# Fitting a nanobody to a mixed-charge site on a Deinococcus RNA-binding protein

This site on a Deinococcus RNA-binding protein puts acidic side chains, a hydrophobic patch and a run of arginines and lysines close together. A charge that suits one neighbour can easily repel the next.

Target sequence: MTGRARRAADTVRPAPQEERGDVQDTIDLQDFLKLRGVVETGGEAKFRVQGGEVRLNGEVETRRRKKLRRGDVVEYAGHVLKVDF

Starting nanobody: EVQLVESGGGVVQPGGSLRLSCAASGFTLSKQQLYWYRQAAGIERELIAAIFRSGVAAYVDSVKGRFTISRDNSENTMYLQMNSLRAEDTGLYYCARRDEDDDDDSDSDEFDSWGQGTLVTVSS

This is the structural model for those sequences.
Amino acid sequence: MTGRARRAADTVRPAPQEERGDVQDTIDLQDFLKLRGVVETGGEAKFRVQGGEVRLNGEVETRRRKKLRRGDVVEYAGHVLKVDF
Amino acid sequence: EVQLVESGGGVVQPGGSLRLSCAASGFTLSKQQLYWYRQAAGIERELIAAIFRSGVAAYVDSVKGRFTISRDNSENTMYLQMNSLRAEDTGLYYCARRDEDDDDDSDSDEFDSWGQGTLVTVSS
């Protein structure tokens, strides 16, 4: 019984082979912003994302650990950044 | 049980090169998303590069074009090739593993392990 830890319930969905357990590489939104240099620290990334200043695929995203995938588009502070890894 | 051990640091002149190693034990390195961080004196640890399960790598702008992540699955080891080193690259270099199974809403910021780091000094 995990209390707070992530359970596999989100990852147990039956799905076609390539969509189920072999999904694309992902990166947390917070880490992507740091890698692109538009924020300096994880604390800054958390603050800006939770403050509604970041858009993912045209919609405001407020979860700093949102998993990004190749082809996602992030907008922040006048930058338009495509996830291409 | 899970361990990451950094090595390969040293003293090098500006413009020089070093290759750092991150030897993994207790897990299969190629099945994990791994990161390199560095820490200069008086500053927070700074993310500098990541390698994904696929082997694709990403870098912050300050090291892009100069640093290259690679891995050797037969040795369960990740590498950071650092070229064209500058004084600003001086610091302790750490590798880290982020648990990709965390929920999007998890407050966990812990990496599974950090080593003691390997010191890189770029002296003029």
């Amino acid at each position: 019984m995990t209390g707070r830890a992530r359970r596999a319930a989100d990852t147990v969905r039956p799905a076609p082979q390539e969509e189920r357990g072999d999904v694309q590489d992902t990166i947390d939104l917070q880490d992507f912003l740091k890698l692109r240099g538009v924020v300096e620290t994880g604390g800054e990334a958390k603050f800006r994302v939770q403050g509604g200043e970041v858009r993912l695929n045209g919609e405001v995203e407020t979860r700093r650990r949102k998993k990004l995938r190749r082809g996602d588009v992030v907008e922040y502070a006048g930058h338009v950044l495509k996830v291409d890894f | 049980e899970v361990q990451l051990v950094e090595s390969g640091g040293g003293v090098v002149q500006p413009g020089g090169s070093l290759r750092l190693s991150c030897a993994a034990s207790g897990f299969t390195l190629s099945k994990q998303q791994l990161y390199w961080y560095r820490q200069a004196a008086g500053i927070e640890r700074e993310l500098i590069a990541a390698i994904f399960r696929s082997g694709v790598a990403a870098y912050v702008d300050s090291v892009k074009g100069r640093f290259t992540i690679s891995r050797d699955n037969s040795e369960n080891t990740m590498y950071l090739q650092m070229n064209s080193l500058r004084a600003e690259d001086t610091g302790l270099y750490y590798c880290a593993r982020r648990d990709e199974d965390d929920d999007d809403d998890s407050d966990s910021d812990e990496f599974d392990s950090w080593g003691q780091g390997t010191l890189v000094t770029v002296s003029s």

Every structure here, like every gain, loss or tie, is computed rather than measured. Numbering is sequential along each chain, not by an antibody scheme. Each trial edits the best binder so far, called the baseline. Target residues are labelled as such, and all others are the binder's.

## CDR2 and the acidic CDR3 loop

Trial 1. If Ser54→Thr, Asp99→Ser, Asp104→Gly and Ser108→Asp are introduced, predicted binding stays about the same. Threonine retains serine's hydroxyl and its hydrogen bonds to target Asp25. Ser99 adds a backbone hydrogen bond to target Arg65, without net benefit.

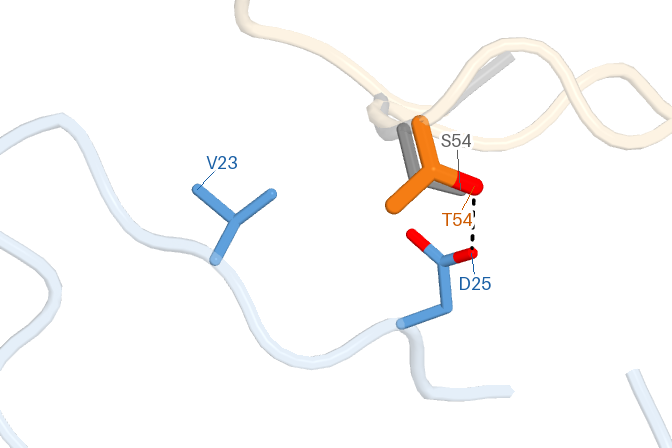
Ser54→Thr beside target Val23 and Asp25, with the old side chain gray, the new one orange and target residues blue. Each close-up shows one of several predicted models, with close polar atoms joined by dashes; the text follows the consensus of the predictions, so the two can differ.

Trial 2. Per the prediction, Asp104→Glu appears to boost binding. Aspartate only grazes target Arg63 and Arg65. Glutamate, one methylene longer, forms salt bridges with target Arg63 and Lys66 and hydrogen-bonds to the backbone of target Lys67. Reach plausibly explains these contacts, though they need not be the source of the gain. Glu104 enters the baseline.

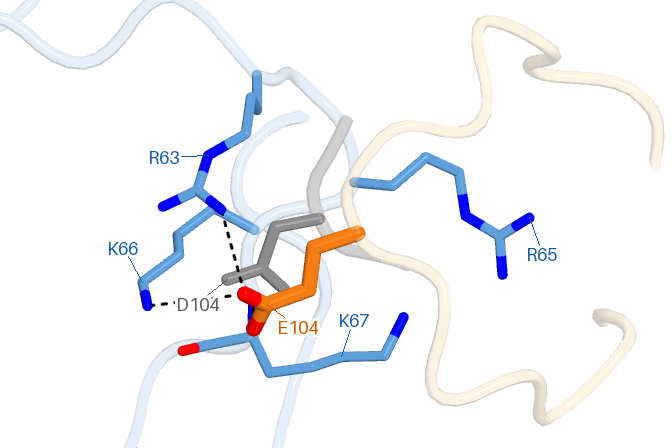
Asp104→Glu near target Arg63, Lys66 and Lys67, with the old binder laid onto the new pose.

Trial 3. The thing to know about Phe52→Val, Arg53→Ser, Val56→Tyr and Tyr59→Phe is that together they weaken the modelled interaction. The smaller Val52 still meets target Asp25 and Phe85 but loses target Ile27, and the pose shifts. Ser53 gains a hydrogen bond to target Asp25, which apparently does not compensate.

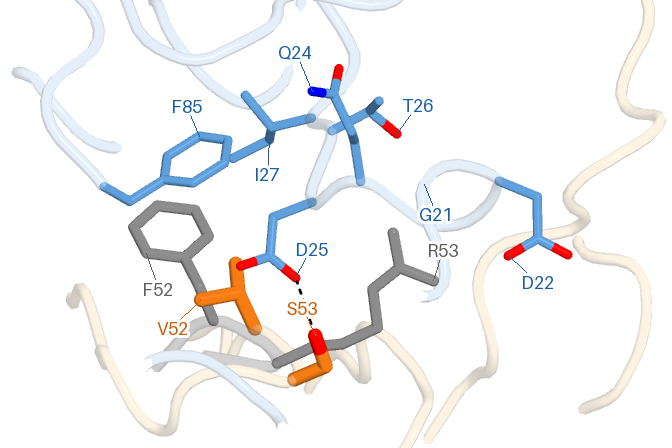
Phe52→Val and Arg53→Ser near target Asp25, Ile27 and Phe85.

Trial 4. If the binder takes on Glu100→Ala, its predicted engagement is likely preserved. Glu100 has no steady partner, and alanine only brushes target Thr26 and Lys67. The pose shifts and trades contacts elsewhere, and the baseline stands.

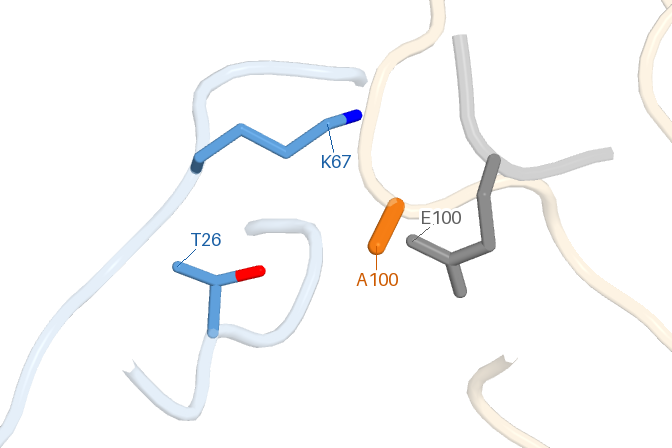
Glu100→Ala near target Thr26 and Lys67.

## The hydrophobic patch and its neighbours

Trial 5. Given Phe52→Leu, Ala58→Met, Asp103→Ser and Asp109→Glu, binding is expected to improve. Ala58 reaches only target Leu35, whereas the long, flexible methionine lies against target Ile27, Phe32 and Leu35. Leu52 gives up target Ile27, Ser103 has no steady partner, and Glu109 keeps the salt bridge to target Arg64. Fuller hydrophobic packing is a plausible cause, but no edit is isolated. All four carry forward.

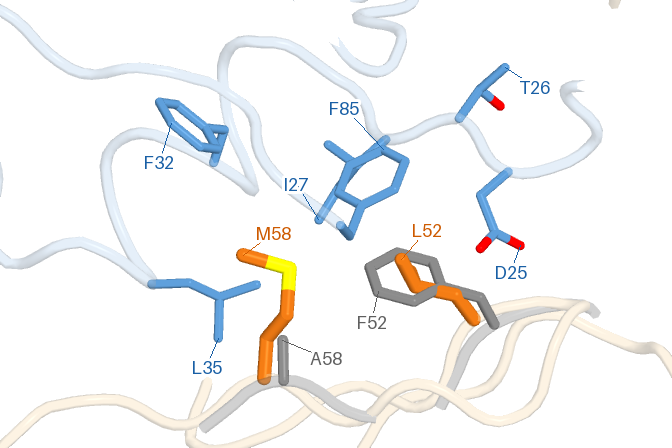
Phe52→Leu and Ala58→Met near target Ile27, Phe32, Leu35 and Phe85.

Trial 6. What is modelled here is Val56→Ser, and it appears to leave binding unaffected. Valine only skims target Asp25 and Phe85, so a small polar replacement probably costs little. The baseline keeps Val56.

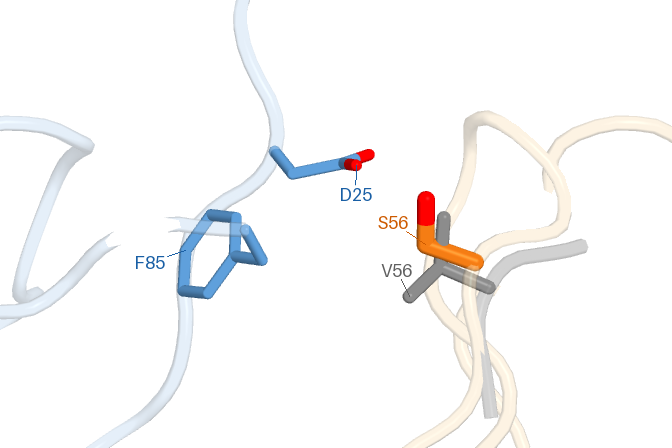
Val56→Ser near target Asp25 and Phe85.

Trial 7. If Leu52→Phe, Asp99→Leu, Glu104→Asp and Ser108→His go in, predicted binding weakens. Asp104 keeps the salt bridge to target Arg63 but not to target Lys66, and Leu99 drops a backbone hydrogen bond to target Arg65. Phe52 reaches target Ile27, yet the shifted pose separates Tyr35 from target Asp31, so the cost may be spread widely.

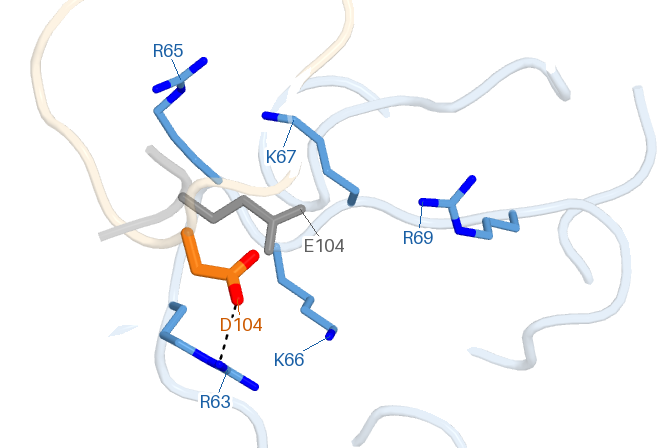
Glu104→Asp near target Arg63, Lys66 and Lys67.

Trial 8. By computation, Ala50→Ser, Ser54→Asp, Asp99→Gly and Glu109→Val appear to compromise binding severely. Asp54 replaces hydrogen bonds to target Asp25 with a like charge beside it. Val109 cannot form the salt bridge to target Arg64, and Gly99 loses its hold on target Arg65. The pose shifts, with repulsion and lost pairing both likely contributors.

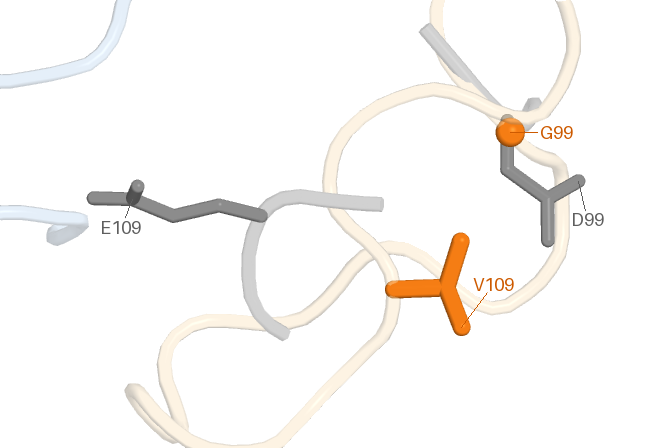
Glu109→Val and Asp99→Gly, with the old binder laid onto the new pose and no target residue near enough to draw.

Trial 9. The point about Leu52→Lys is that it weakens the predicted interaction. Both side chains rest against target Asp25 and Phe85, so the local contacts don't explain this. Burying a charge beside an aromatic ring may cost too much desolvation. Elsewhere, Glu109 stops packing against target Arg64.

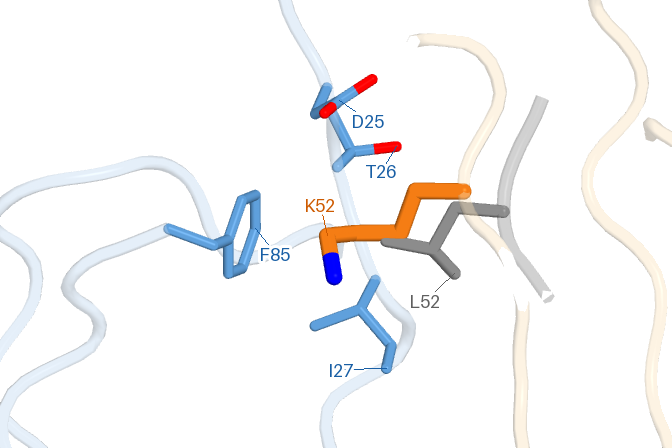
Leu52→Lys near target Asp25, Ile27 and Phe85.

## The target's acidic stretch

Trial 10. If the binder takes on Gln33→Tyr, Tyr59→Phe, Asp101→Leu and Asp105→Ser, its modelled engagement is likely impaired. Tyr33 turns a glancing contact with target Thr26 into hydrogen bonds and packing. However, Ser105 loses the salt bridge to target Arg63, and Asp107 loses its own to target Lys46. The CDR3 losses may outweigh the CDR1 gain.

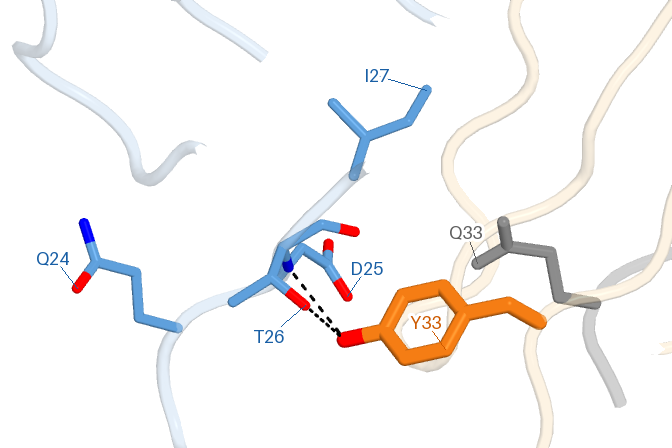
Gln33→Tyr near target Asp25, Thr26 and Ile27.

Trial 11. Given Tyr35→Phe, Asp101→Gly, Asp105→Thr and Glu109→Asp, expected binding is about the same. Phe35 stays against target Asp31 without the hydrogen bond, Thr105 lets go of target Arg63, and Asp109 switches from target Arg64 to target Lys34. Neither the Tyr35 hydroxyl nor the Asp105 charge looks essential. The baseline stands.

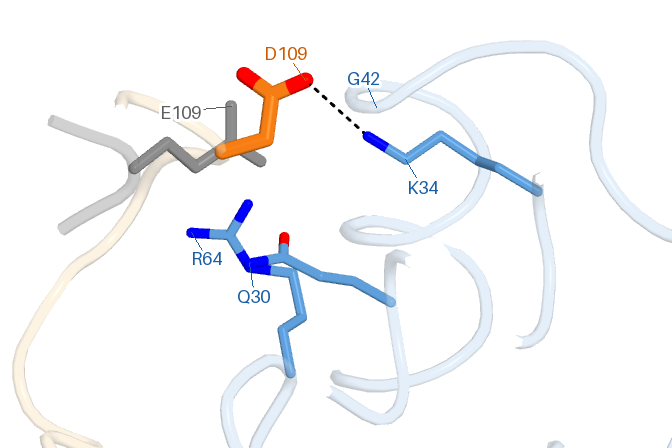
Glu109→Asp near target Lys34 and Arg64.

Trial 12. Modelled next are Arg53→Asn, Ser54→Ala, Asp105→Tyr and Ser106→Phe, which appear to impair binding. Asn53 hydrogen-bonds to the backbone of target Gln24 and Thr26, but Ala54 has no hydroxyl to offer target Asp25. The salt bridges from position 105 to target Arg63 and from Asp107 to target Lys46 also go, so either loop could be responsible.

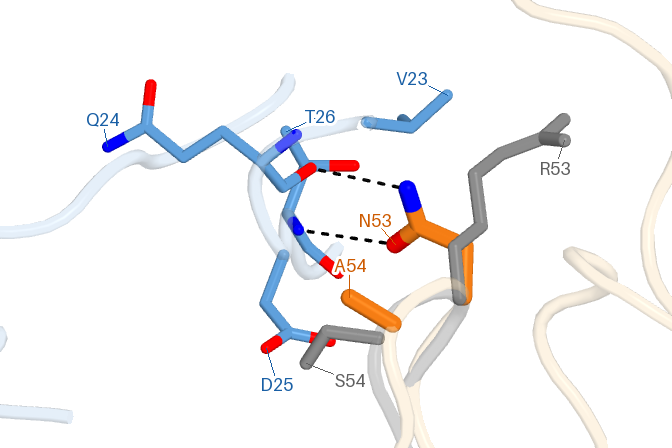
Arg53→Asn and Ser54→Ala near target Gln24, Asp25 and Thr26, with the old binder laid onto the new pose.

Trial 13. If Tyr35→Glu, Leu52→Asp, Arg98→Lys and Asp105→Gln are introduced, predicted binding weakens sharply. No reliable pose emerges, so only the old contacts offer clues. Tyr35 and Leu52 face target Asp31 and Asp25 respectively, where new carboxylates would probably be repelled. Replacing Arg98 also risks its salt bridges to target Asp28 and Asp31.

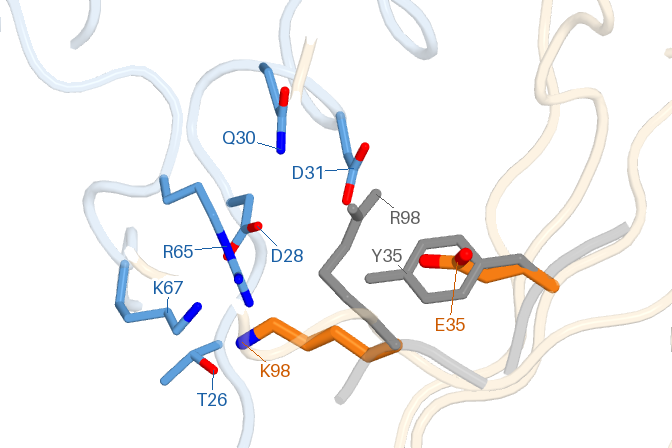
Arg98→Lys and Tyr35→Glu near target Asp28, Asp31 and Arg65, with the variant laid onto the earlier pose.

## The target's basic stretch and the flanking surface

Trial 14. Per the prediction, Glu104→Trp appears neutral. Tryptophan gives up the salt bridges to target Arg63 and Lys66 and makes only faint contact. Those bridges therefore seem dispensable, and trial 2 may owe as much to removing aspartate as to adding glutamate. Glu104 stays.

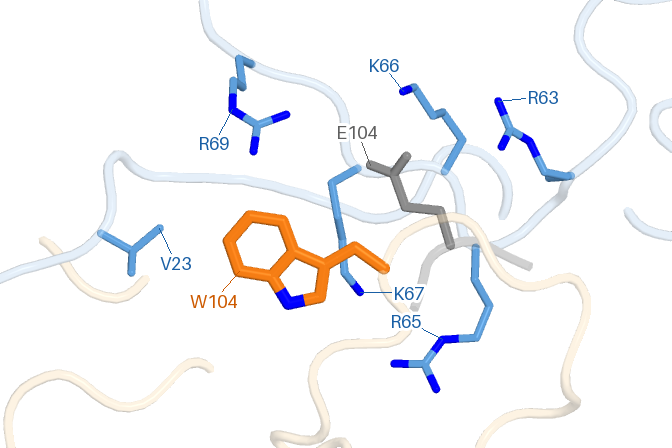
Glu104→Trp near target Arg63, Arg65 and Lys66.

Trial 15. The thing to know about Gln33→Arg, Met58→Ala, Ser106→Asp and Glu109→Asp is that they leave the computed interaction about level. Ala58 surrenders methionine's packing, while Arg33 pairs with target Asp28 and Asp106 with target Arg65. Asp109 still holds target Arg64. The new salt bridges may offset the lost packing, and the baseline stands.

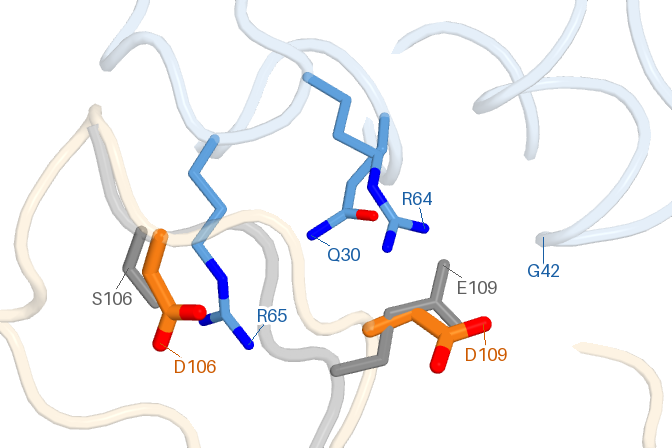
Glu109→Asp and Ser106→Asp near target Arg64 and Arg65.

Trial 16. If the binder takes on Arg53→Tyr, Met58→Phe, Arg98→Val and Asp101→Ile, its engagement is predicted to be greatly impaired. Val98 loses the salt bridges to target Asp28 and Asp31. The rigid Phe58 meets target Leu35 and Phe85 but misses target Ile27 and Phe32, and the pose shifts. Losing Arg98 is a reasonable suspect, though it is not tested alone.

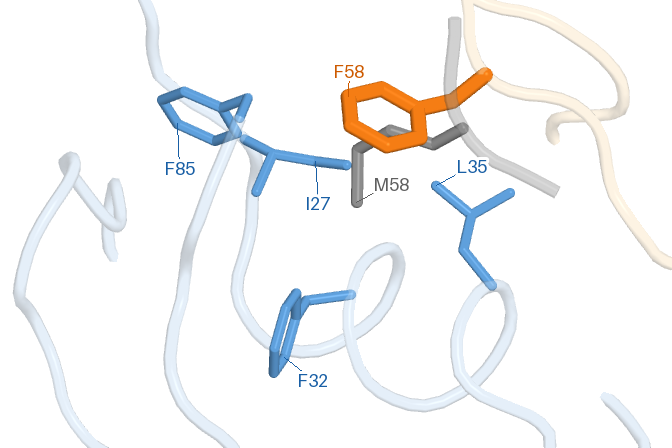
Met58→Phe near target Ile27, Phe32, Leu35 and Phe85.

Trial 17. Given Leu29→Ile, Tyr35→Lys, Val56→Ser and Asp105→Asn, expected binding improves. Lys35 replaces tyrosine's hydrogen bond to target Asp31 with a salt bridge, despite lying near target Arg65. Arg98 releases that aspartate and packs against target Asp28. Ile29 and Ser56 make little or no contact, and Asn105 loses the bridge to target Arg63. The new charge pair may help, but its effect is not isolated. All four edits enter the baseline.

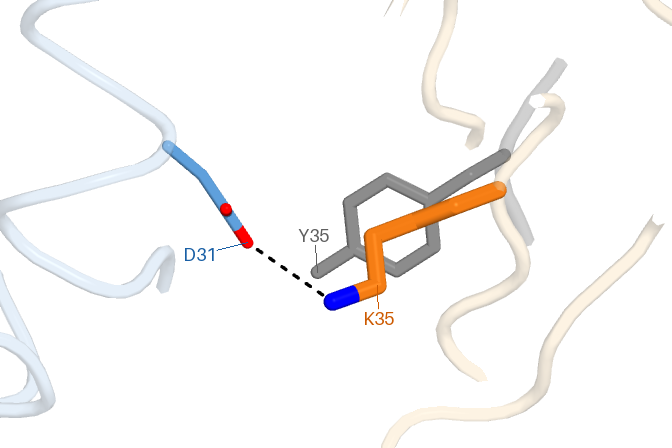
Tyr35→Lys beside target Asp31.

Trial 18. What is modelled now is Glu104→Tyr, and it appears to leave binding unaffected. Glutamate here pairs with target Lys66 and Arg69, while tyrosine finds no steady partner. As with tryptophan, the contacts don't explain the tie. Glu104 stays.

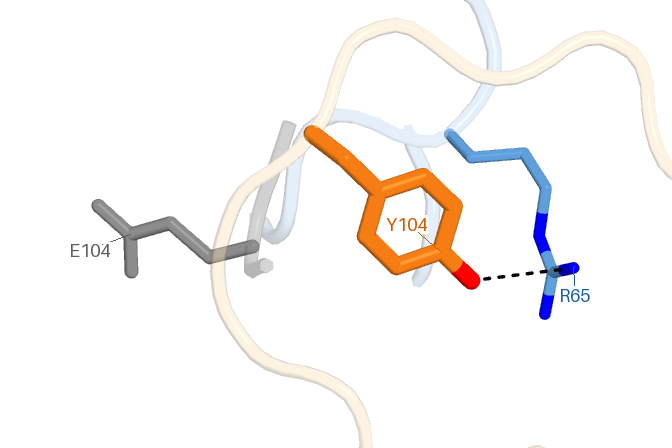
Glu104→Tyr with target Arg65, the old binder laid onto the new pose.

Trial 19. If Leu52→Phe, Ser56→Val, Glu104→Asp and Asn105→Asp are introduced, predicted binding weakens. Phe52 adds target Ile27, Val56 meets target Phe85, and Asp104 pairs with target Arg63 and Lys66. However, the pose shifts and Ser54 loses its hydrogen bonds to target Asp25, which may matter more. Trial 7 also combines Phe52 with Asp104 and loosens Ser54.

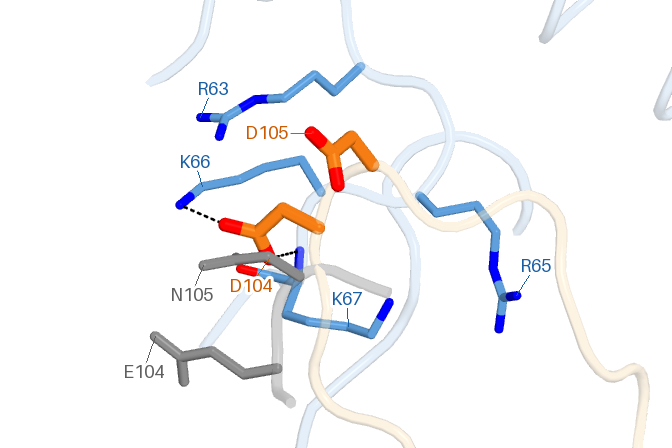
Glu104→Asp and Asn105→Asp near target Arg63, Lys66 and Lys67, with the old binder laid onto the new pose.

## The whole interface

The best design comes from trial 17 and is predicted to bind far better than the start. It carries Leu29→Ile, Tyr35→Lys, Phe52→Leu, Val56→Ser, Ala58→Met, Asp103→Ser, Asp104→Glu, Asp105→Asn and Asp109→Glu.

Final sequence: EVQLVESGGGVVQPGGSLRLSCAASGFTISKQQLKWYRQAAGIERELIAAILRSGSAMYVDSVKGRFTISRDNSENTMYLQMNSLRAEDTGLYYCARRDEDDSENSDSEEFDSWGQGTLVTVSS

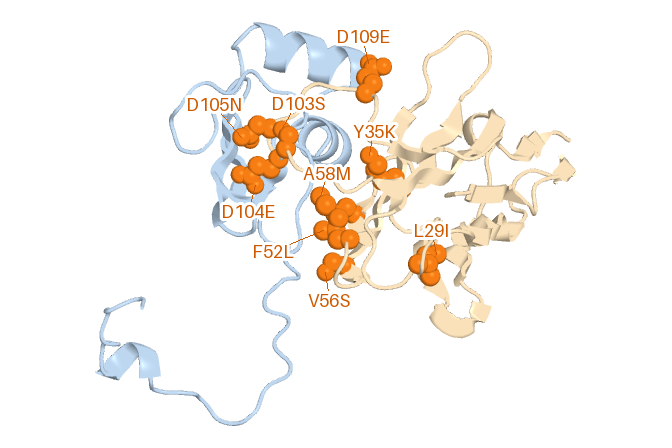
The final complex, with the target pale blue, the binder pale orange and side chains that differ from the start as orange spheres.

Along the acidic stretch, the predictions favor positive charges and hydrogen-bond donors: Lys35 at target Asp31, Arg98 at target Asp28, and a small hydroxyl side chain at position 54 for target Asp25. On the hydrophobic patch they favor flexible nonpolar residues, with Leu52 against target Phe85 and Met58 against target Phe32 and Leu35, supported by framework Leu47 and Val60. Target Arg64 suits acids at binder positions 107 and 109. Position 104 does better with glutamate than aspartate but also tolerates tryptophan or tyrosine.

The predictions argue against lysine at position 52 and, from grouped edits only, against placing acids at 35, 52 or 54 or replacing Arg98 or Glu109 with valine. They also caution against adding local contacts at the expense of existing hydrogen bonds and salt bridges elsewhere.